# Designing a Minibinder for a KTSC Domain-Containing Protein

A surface built from strands and loops presents a mixed chemical problem. At this site on a KTSC domain-containing protein, aliphatic and aromatic side chains lie among charged groups and exposed backbone, and a binder must cover the greasy parts while accommodating the polar ones.

Target sequence: MATYRIVDMYRKSKAVKGIHYDSEDNPILAYRVDKRHSLLFGLIHYWDYGAYNLCPDYLFSSIDKAEEAILKVDKSKIITILYE

Starting minibinder, 94 residues: NLEDRRVRRAARIEGVEAFLNSPNPEIRRASRRIRRNFYEIFQLDPDIAEEIREELRQAFRILESPFYSEEDQLDVLRRLADGLRIIRDRLRRQ

Modelled complex:
Amino acid sequence: MATYRIVDMYRKSKAVKGIHYDSEDNPILAYRVDKRHSLLFGLIHYWDYGAYNLCPDYLFSSIDKAEEAILKVDKSKIITILYE
Amino acid sequence: NLEDRRVRRAARIEGVEAFLNSPNPEIRRASRRIRRNFYEIFQLDPDIAEEIREELRQAFRILESPFYSEEDQLDVLRRLADGLRIIRDRLRRQ
Repeated sequence: MATYRIVDMYRKSKAVKGIHYDSEDNPILAYRVDKRHSLLFGLIHYWDYGAYNLCPDYLFSSIDKAEEAILKVDKSKIITILYE
Repeated sequence: NLEDRRVRRAARIEGVEAFLNSPNPEIRRASRRIRRNFYEIFQLDPDIAEEIREELRQAFRILESPFYSEEDQLDVLRRLADGLRIIRDRLRRQ
């Protein structure tokens, strides 16, 4: 069960995988990192959208930057990331 | 009666009021289920209820994030209500 997910918020557009660009060729902050929370003794799970403390804006311009942010805050030996 | 009012006050959940007062009737209904089920858990085992209260407080804060649509909020609120029902039922069988 994944602890994090990286969500492409611009997936519906026809962008090259990895980076979306605006009309001035600037990278868009298109990727959101969510953290899964497990509650009620493991009975339910839900996503904390834009997980706190990974980035001031909770958004990233590339998947690599989103992964780096996760690795900075989570020191677990195993980190499972879902890509959506 | 006075004892019922004391227990209800002690069983209040910080943050649930915003959802109890939502203009969305389905959100109000799910939130009332959460309050009712938590109240019953508190009556059965106050120590377990206190642990759950902290988790609910955090969840309500997260659900108020602008990233959450009302549809996503409702899904989580319903899951919370169902999970609380399961815990209540387990406690009743002890």

The binder meets the site with helix 4, helix 5 and the loop between them. Each trial makes one or more replacements in the incumbent, the best design so far. All structures and outcomes are computed, and none has been confirmed by experiment.

## Trial 1: I48→T

I48→T likely makes the binder neither tighter nor looser than the incumbent. Both isoleucine and threonine at this helix 4 position rest against target F41. The smaller, more polar side chain apparently supplies enough surface for that contact, but it offers no advantage, and I48 stays.

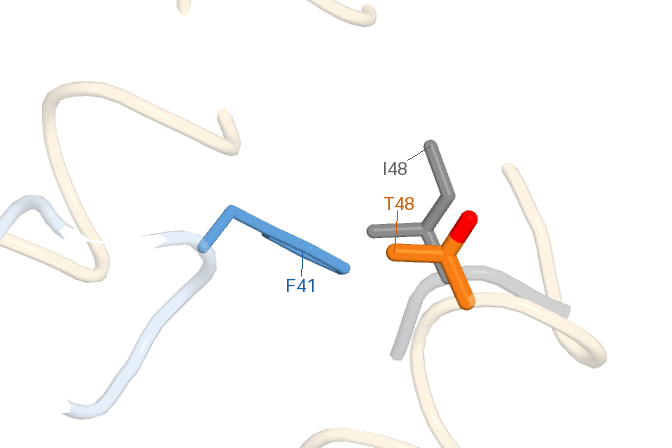
Binder I48→T beside target F41, with the old side chain gray, the new one orange and the target residue blue. These views use one predicted model apiece and draw its polar contacts as dashes; the text goes by what most predictions agree on, which may be fewer bonds.

## Trial 2: E55→Y

When E55→Y is modeled, the complex is greatly destabilized. On helix 4, E55 lies against target L39 and hydrogen-bonds to the backbone of target L40. The variant cannot be placed reliably on the target, so crowding by the large ring is only a possible explanation. The replacement is discarded.

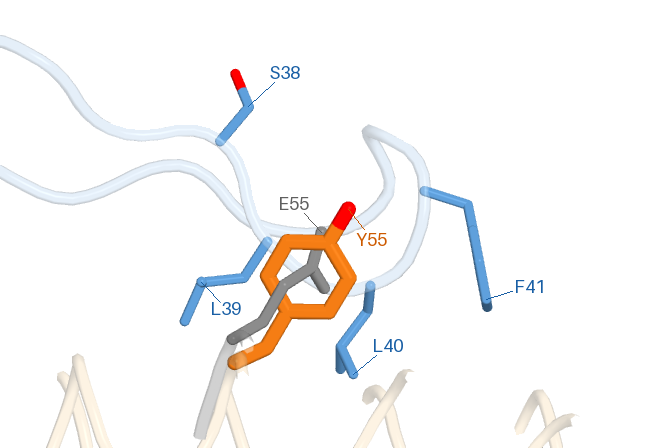
Binder E55→Y with target S38, L39, L40 and F41.

## Trial 3: A59→Y and G83→L

Judged against the incumbent, the variant with A59→Y and G83→L has a far looser predicted hold. A59 on helix 4 meets target Y46, while G83 on helix 5 just grazes target L40, L43 and I44. Enlarging these small residues may prop the surfaces apart, but no dependable complex emerges, and neither replacement can be blamed individually. Both are dropped.

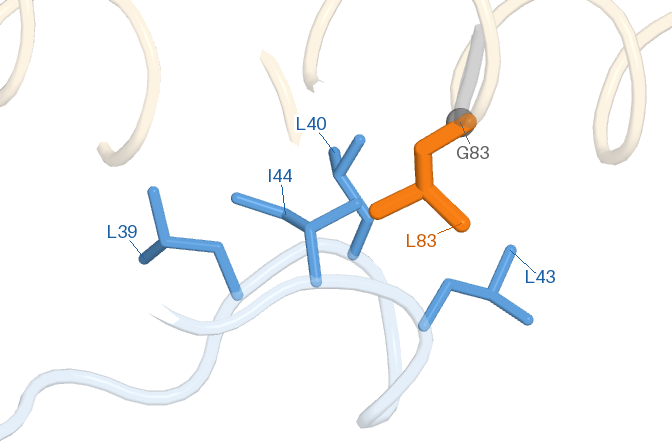
Binder G83→L, overlaid on the earlier design's pose, with target L39, L40, L43 and I44.

## Trial 4: Y68→F

Predicted affinity with Y68→F is essentially unaltered. This loop residue still leans on target Y49 but loses its hydrogen bond to the backbone of target W47. Elsewhere, binder D72 loses its hydrogen bond to target Y49, and binder I62 gains contact with target H37. Either the lost bonds contribute little or the new packing offsets them. Y68 remains.

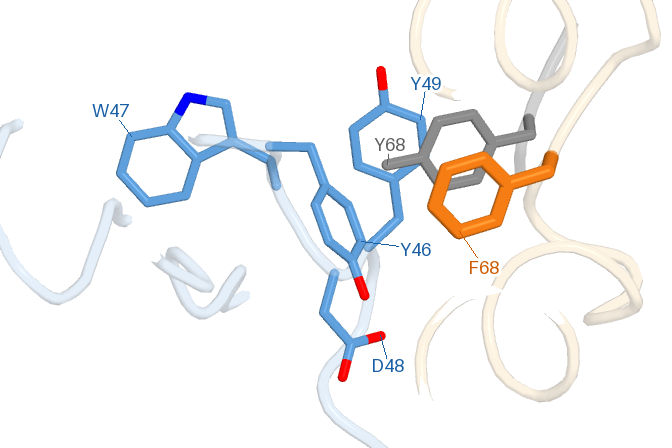
Binder Y68→F with target Y46, W47, D48 and Y49.

## Trial 5: I62→H

With I62→H in place, the binder is predicted to outperform the incumbent by a wide margin. Isoleucine on helix 4 touches target Y46 and D48 but cannot satisfy their polar groups. Histidine keeps that packing, hydrogen-bonds to both and reaches target H37, while binder L80 gains contact with target L39.

The likely advantage is that the ring nitrogens give a hydroxyl and a carboxylate a partner in place of displaced water. The H62 design becomes the incumbent.

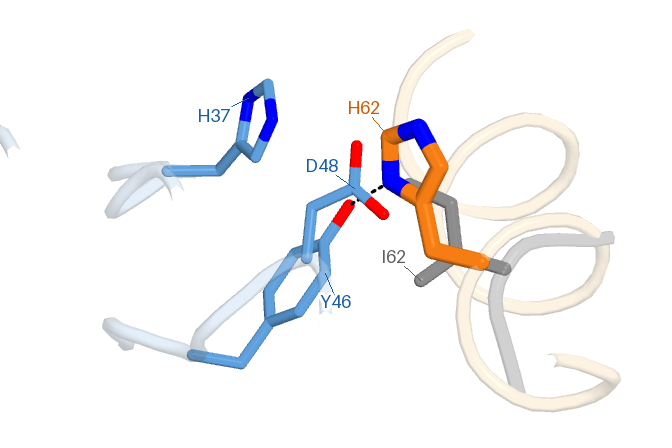
Binder I62→H with target H37, Y46 and D48.

## Trial 6: F67→R

F67→R likely yields a looser binder than the incumbent. From the loop, F67 nestles among target M9, R32, Y49, G50, Y58 and L59, of which arginine retains only Y49 and Y58. A flexible, charged chain probably fills this largely nonpolar patch less well than a flat ring, and target R32 may repel it. F67 is retained.

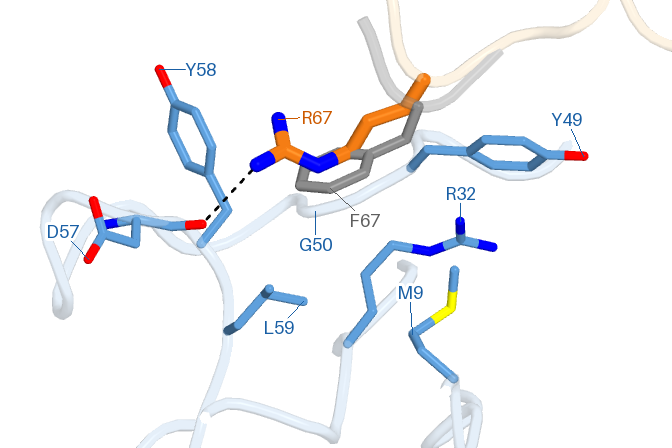
Binder F67→R with target M9, R32, Y49, G50, D57, Y58 and L59.

## Trial 7: A59→N and G83→V

Modeling A59→N together with G83→V strongly destabilizes the complex. The original residues face target Y46 and the target's L40, L43 and I44 cluster, respectively, and the variant has no trustworthy bound arrangement. Even moderate added bulk may be too much at one or both positions. The incumbent stands.

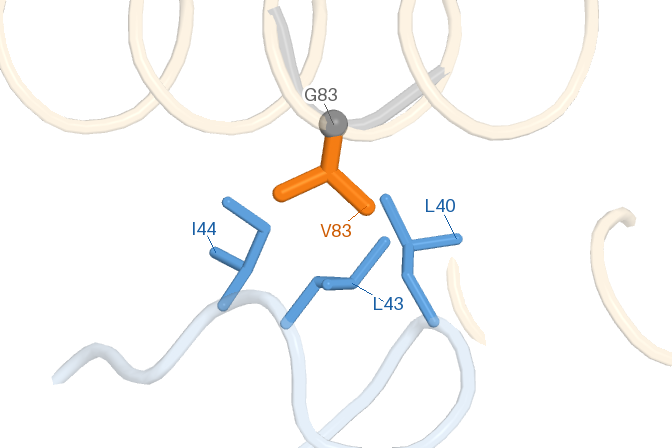
Binder G83→V, superimposed on the earlier design's pose, with target L40, L43 and I44.

## Trial 8: R79→N

Compared with the incumbent, the R79→N variant's computed hold is neither firmer nor looser. Arginine on helix 5 lies against target I44 and hydrogen-bonds to the backbone of target H45. Asparagine preserves only the packing, which suggests that neither this bond nor the positive charge is essential. With nothing gained, R79 stays.

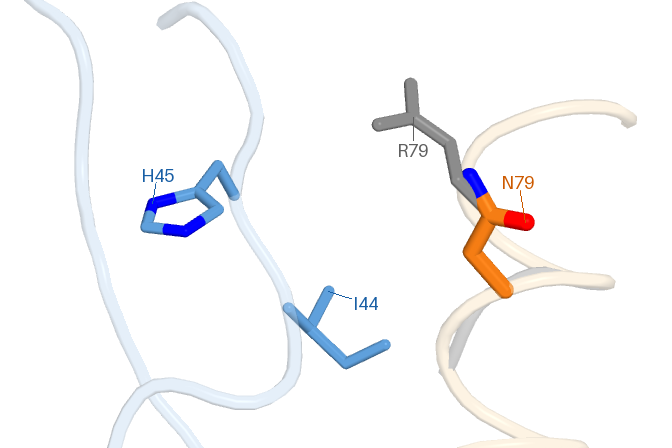
Binder R79→N with target I44 and H45.

## Trial 9: H62→F

Expected affinity with H62→F is severely compromised. Phenylalanine still contacts target H37, Y46 and D48 and even reaches N53, but the hydrogen bonds to Y46 and D48 disappear. Packing also shifts around binder F67, D72 and L80. A ring alone thus seems insufficient, supporting the inference that histidine's value lies in its polar atoms. H62 is kept.

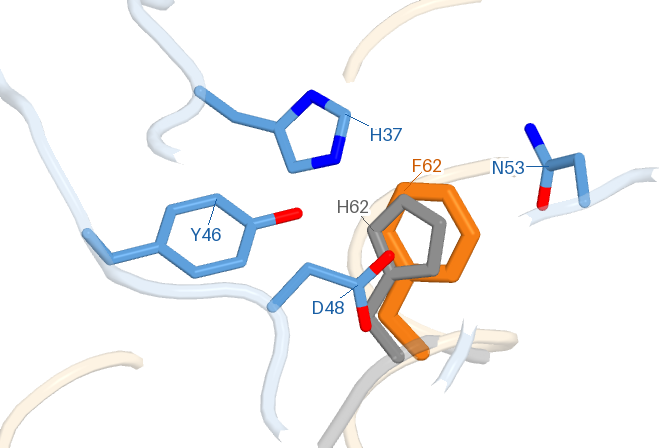
Binder H62→F with target H37, Y46, D48 and N53.

## Trial 10: L84→P

With L84→P, the binder is expected to underperform the incumbent. Either residue touches target L40, while binder L80 loses target L39 and binder D72 gains packing against target Y49. The cost may lie in the backbone, since proline lacks the amide hydrogen needed for regular helical bonding and could distort helix 5. L84 remains.

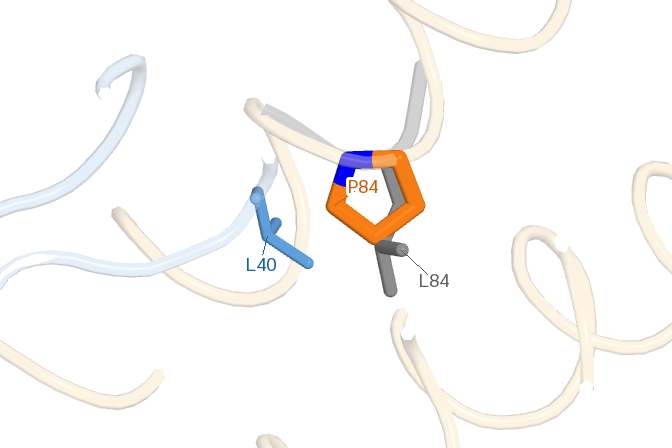
Binder L84→P beside target L40.

## Trial 11: I52→W and H62→K

Together, I52→W and H62→K likely make the binder far looser than the incumbent. On helix 4, I52 contacts target L40 and F41, and H62 bonds to target Y46 and D48. Tryptophan may be too bulky, or lysine may fail to reproduce histidine's geometry despite a charge complementary to D48. The variant's placement is too uncertain to tell, and both replacements are rejected.

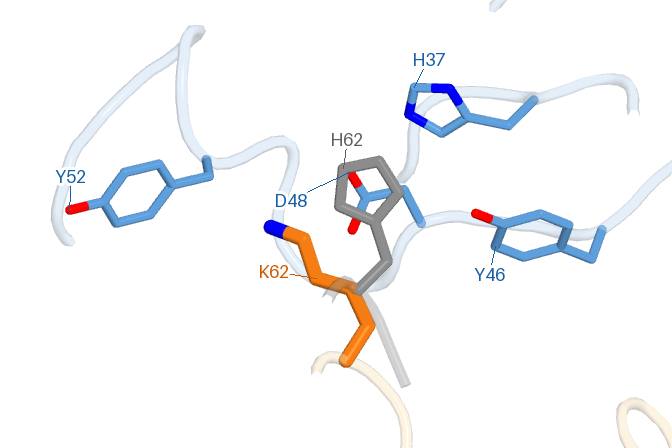
Binder H62→K with target H37, Y46, D48 and Y52.

## Trial 12: D72→L

When D72→L is modeled, the complex is destabilized. This helix 5 position exchanges a hydrogen bond to target Y49 for simple packing on the same residue. That bond also vanishes in trial 4 without a net penalty, so its loss is an incomplete explanation. A polar residue may simply suit this location better, and D72 stays.

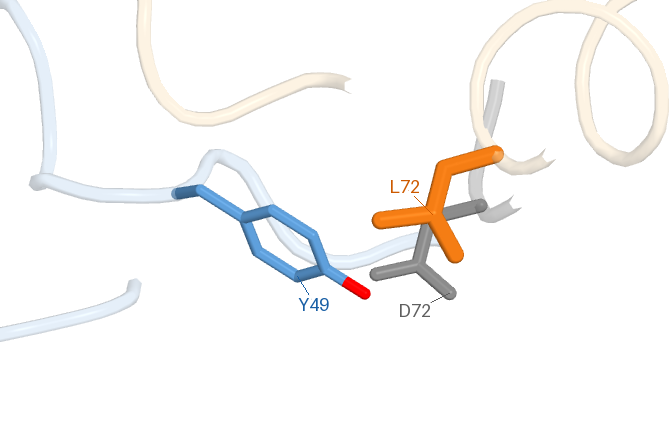
Binder D72→L beside target Y49.

## Trial 13: I52→Q and E55→P

Judged against the incumbent, the variant with I52→Q and E55→P has a firmer predicted hold. Q52 maintains contact with target L40 and F41, and P55 stays against target L39 while giving up the hydrogen bond to the L40 backbone. New packing appears between binder L56 and target L39, and between binder L80 and target I44.

A small adjustment of helix 4 may seat these leucines better, although neither replacement can be credited separately. Both pass into the new incumbent.

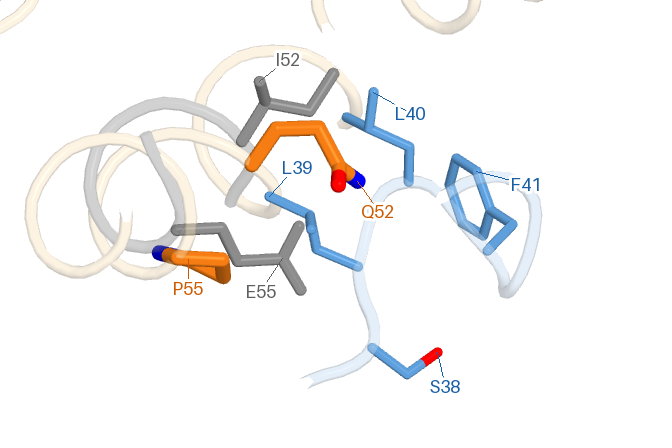
Binder I52→Q and E55→P with target S38, L39, L40 and F41.

## Trial 14: A59→R and R79→W

For A59→R with R79→W, computed affinity falls sharply. Large side chains replace the alanine facing target Y46 and the arginine beside target I44 and H45, and no reliable binding geometry results. Crowding at binder position 59 would agree with trials 3 and 7, but tryptophan could also be responsible. Neither is adopted.

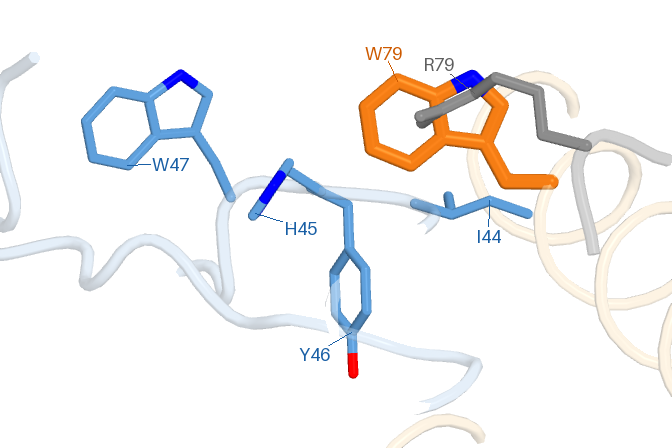
Binder R79→W with target I44, H45, Y46 and W47.

## Trial 15: V76→E

Carrying V76→E, the binder is predicted to fall short of the incumbent. Valine on helix 5 sits against target Y46, whereas glutamate only brushes target H45 and Y46. Binder R79 also loses its packing on target I44. A carboxylate, which favors water, is probably a poor substitute for compact hydrocarbon beside this ring. V76 is retained.

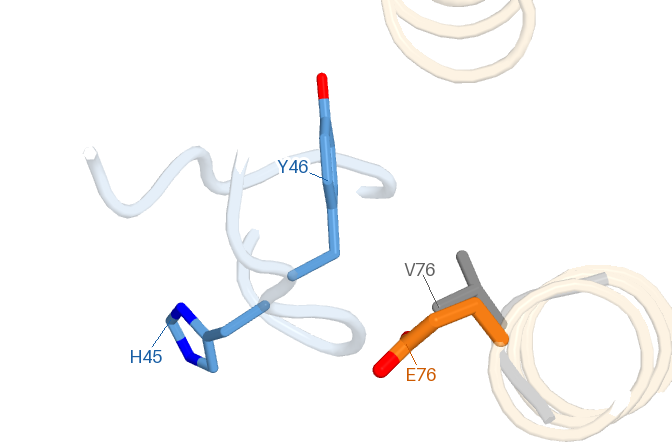
Binder V76→E with target H45 and Y46.

## Trial 16: S65→D and F67→L

The loop replacements S65→D and F67→L likely loosen binding relative to the incumbent. Serine hydrogen-bonds to the backbone of target Y49, a residue that aspartate scarcely reaches. Leucine keeps only Y49 from the broad target patch that phenylalanine covers. Either loss could account for the result, and the loop is left unchanged.

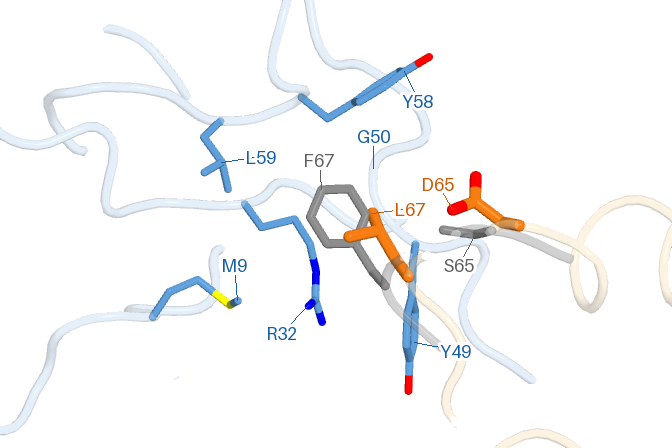
Binder S65→D and F67→L with target M9, R32, Y49, G50, Y58 and L59.

## Trial 17: A59→G and V76→I

With A59→G and V76→I, the modeled complex is greatly destabilized. Isoleucine preserves contact with target Y46, but glycine nearly relinquishes it. Binder L56 loses target L39, binder H62 loses its bond to target D48, and the bond to the target Y49 backbone passes from binder S65 to Y68.

These scattered changes suggest a shifted interface, perhaps because glycine loosens helix 4 or isoleucine demands more room. Both replacements are discarded.

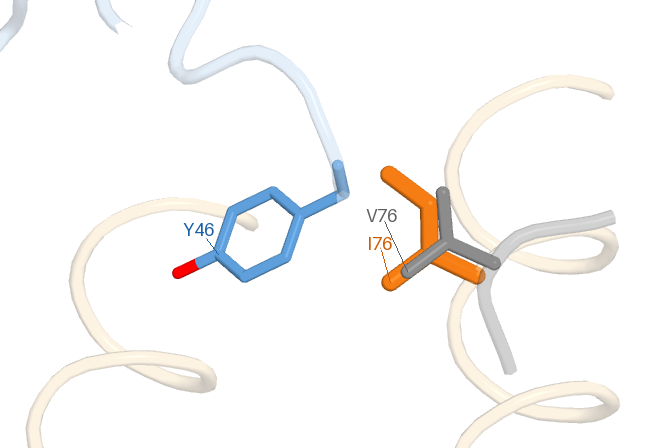
Binder V76→I beside target Y46.

## The final design

The best design comes from trial 13 and carries I52→Q, E55→P and I62→H. It is predicted to bind far better than the starting design, with a confidently modeled interface.

Final sequence: NLEDRRVRRAARIEGVEAFLNSPNPEIRRASRRIRRNFYEIFQLDPDIAEEQREPLRQAFRHLESPFYSEEDQLDVLRRLADGLRIIRDRLRRQ

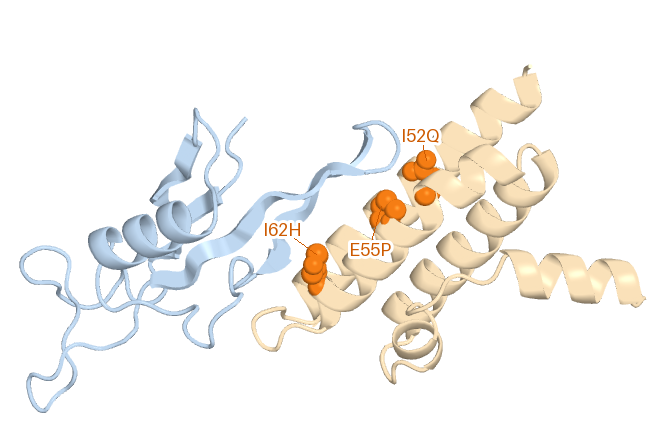
The final complex, with the target pale blue, the binder pale orange and side chains that differ from the start shown as orange spheres.

## What this target wants from a binder

The predictions most clearly favor histidine at binder position 62, where it both packs and hydrogen-bonds against target Y46 and D48. They also favor an aromatic ring at 67 for the patch around target Y49 and Y58, a compact nonpolar residue at 76 against target Y46, and aspartate over leucine at 72.

The target's greasy L39 to I44 stretch is covered largely by binder leucines and isoleucines at 48, 56, 80, 84, 86 and 87, with Q52 and P55 favored as a pair. The binder's hydrogen bonds from 55, 68 and 79 to the target backbone appear individually dispensable.

The predictions argue against a purely nonpolar side chain at binder position 62, arginine at 67, glutamate at 76, tyrosine at 55 and proline at 84. They also support leaving binder A59 and G83 alone, although that evidence comes entirely from paired replacements.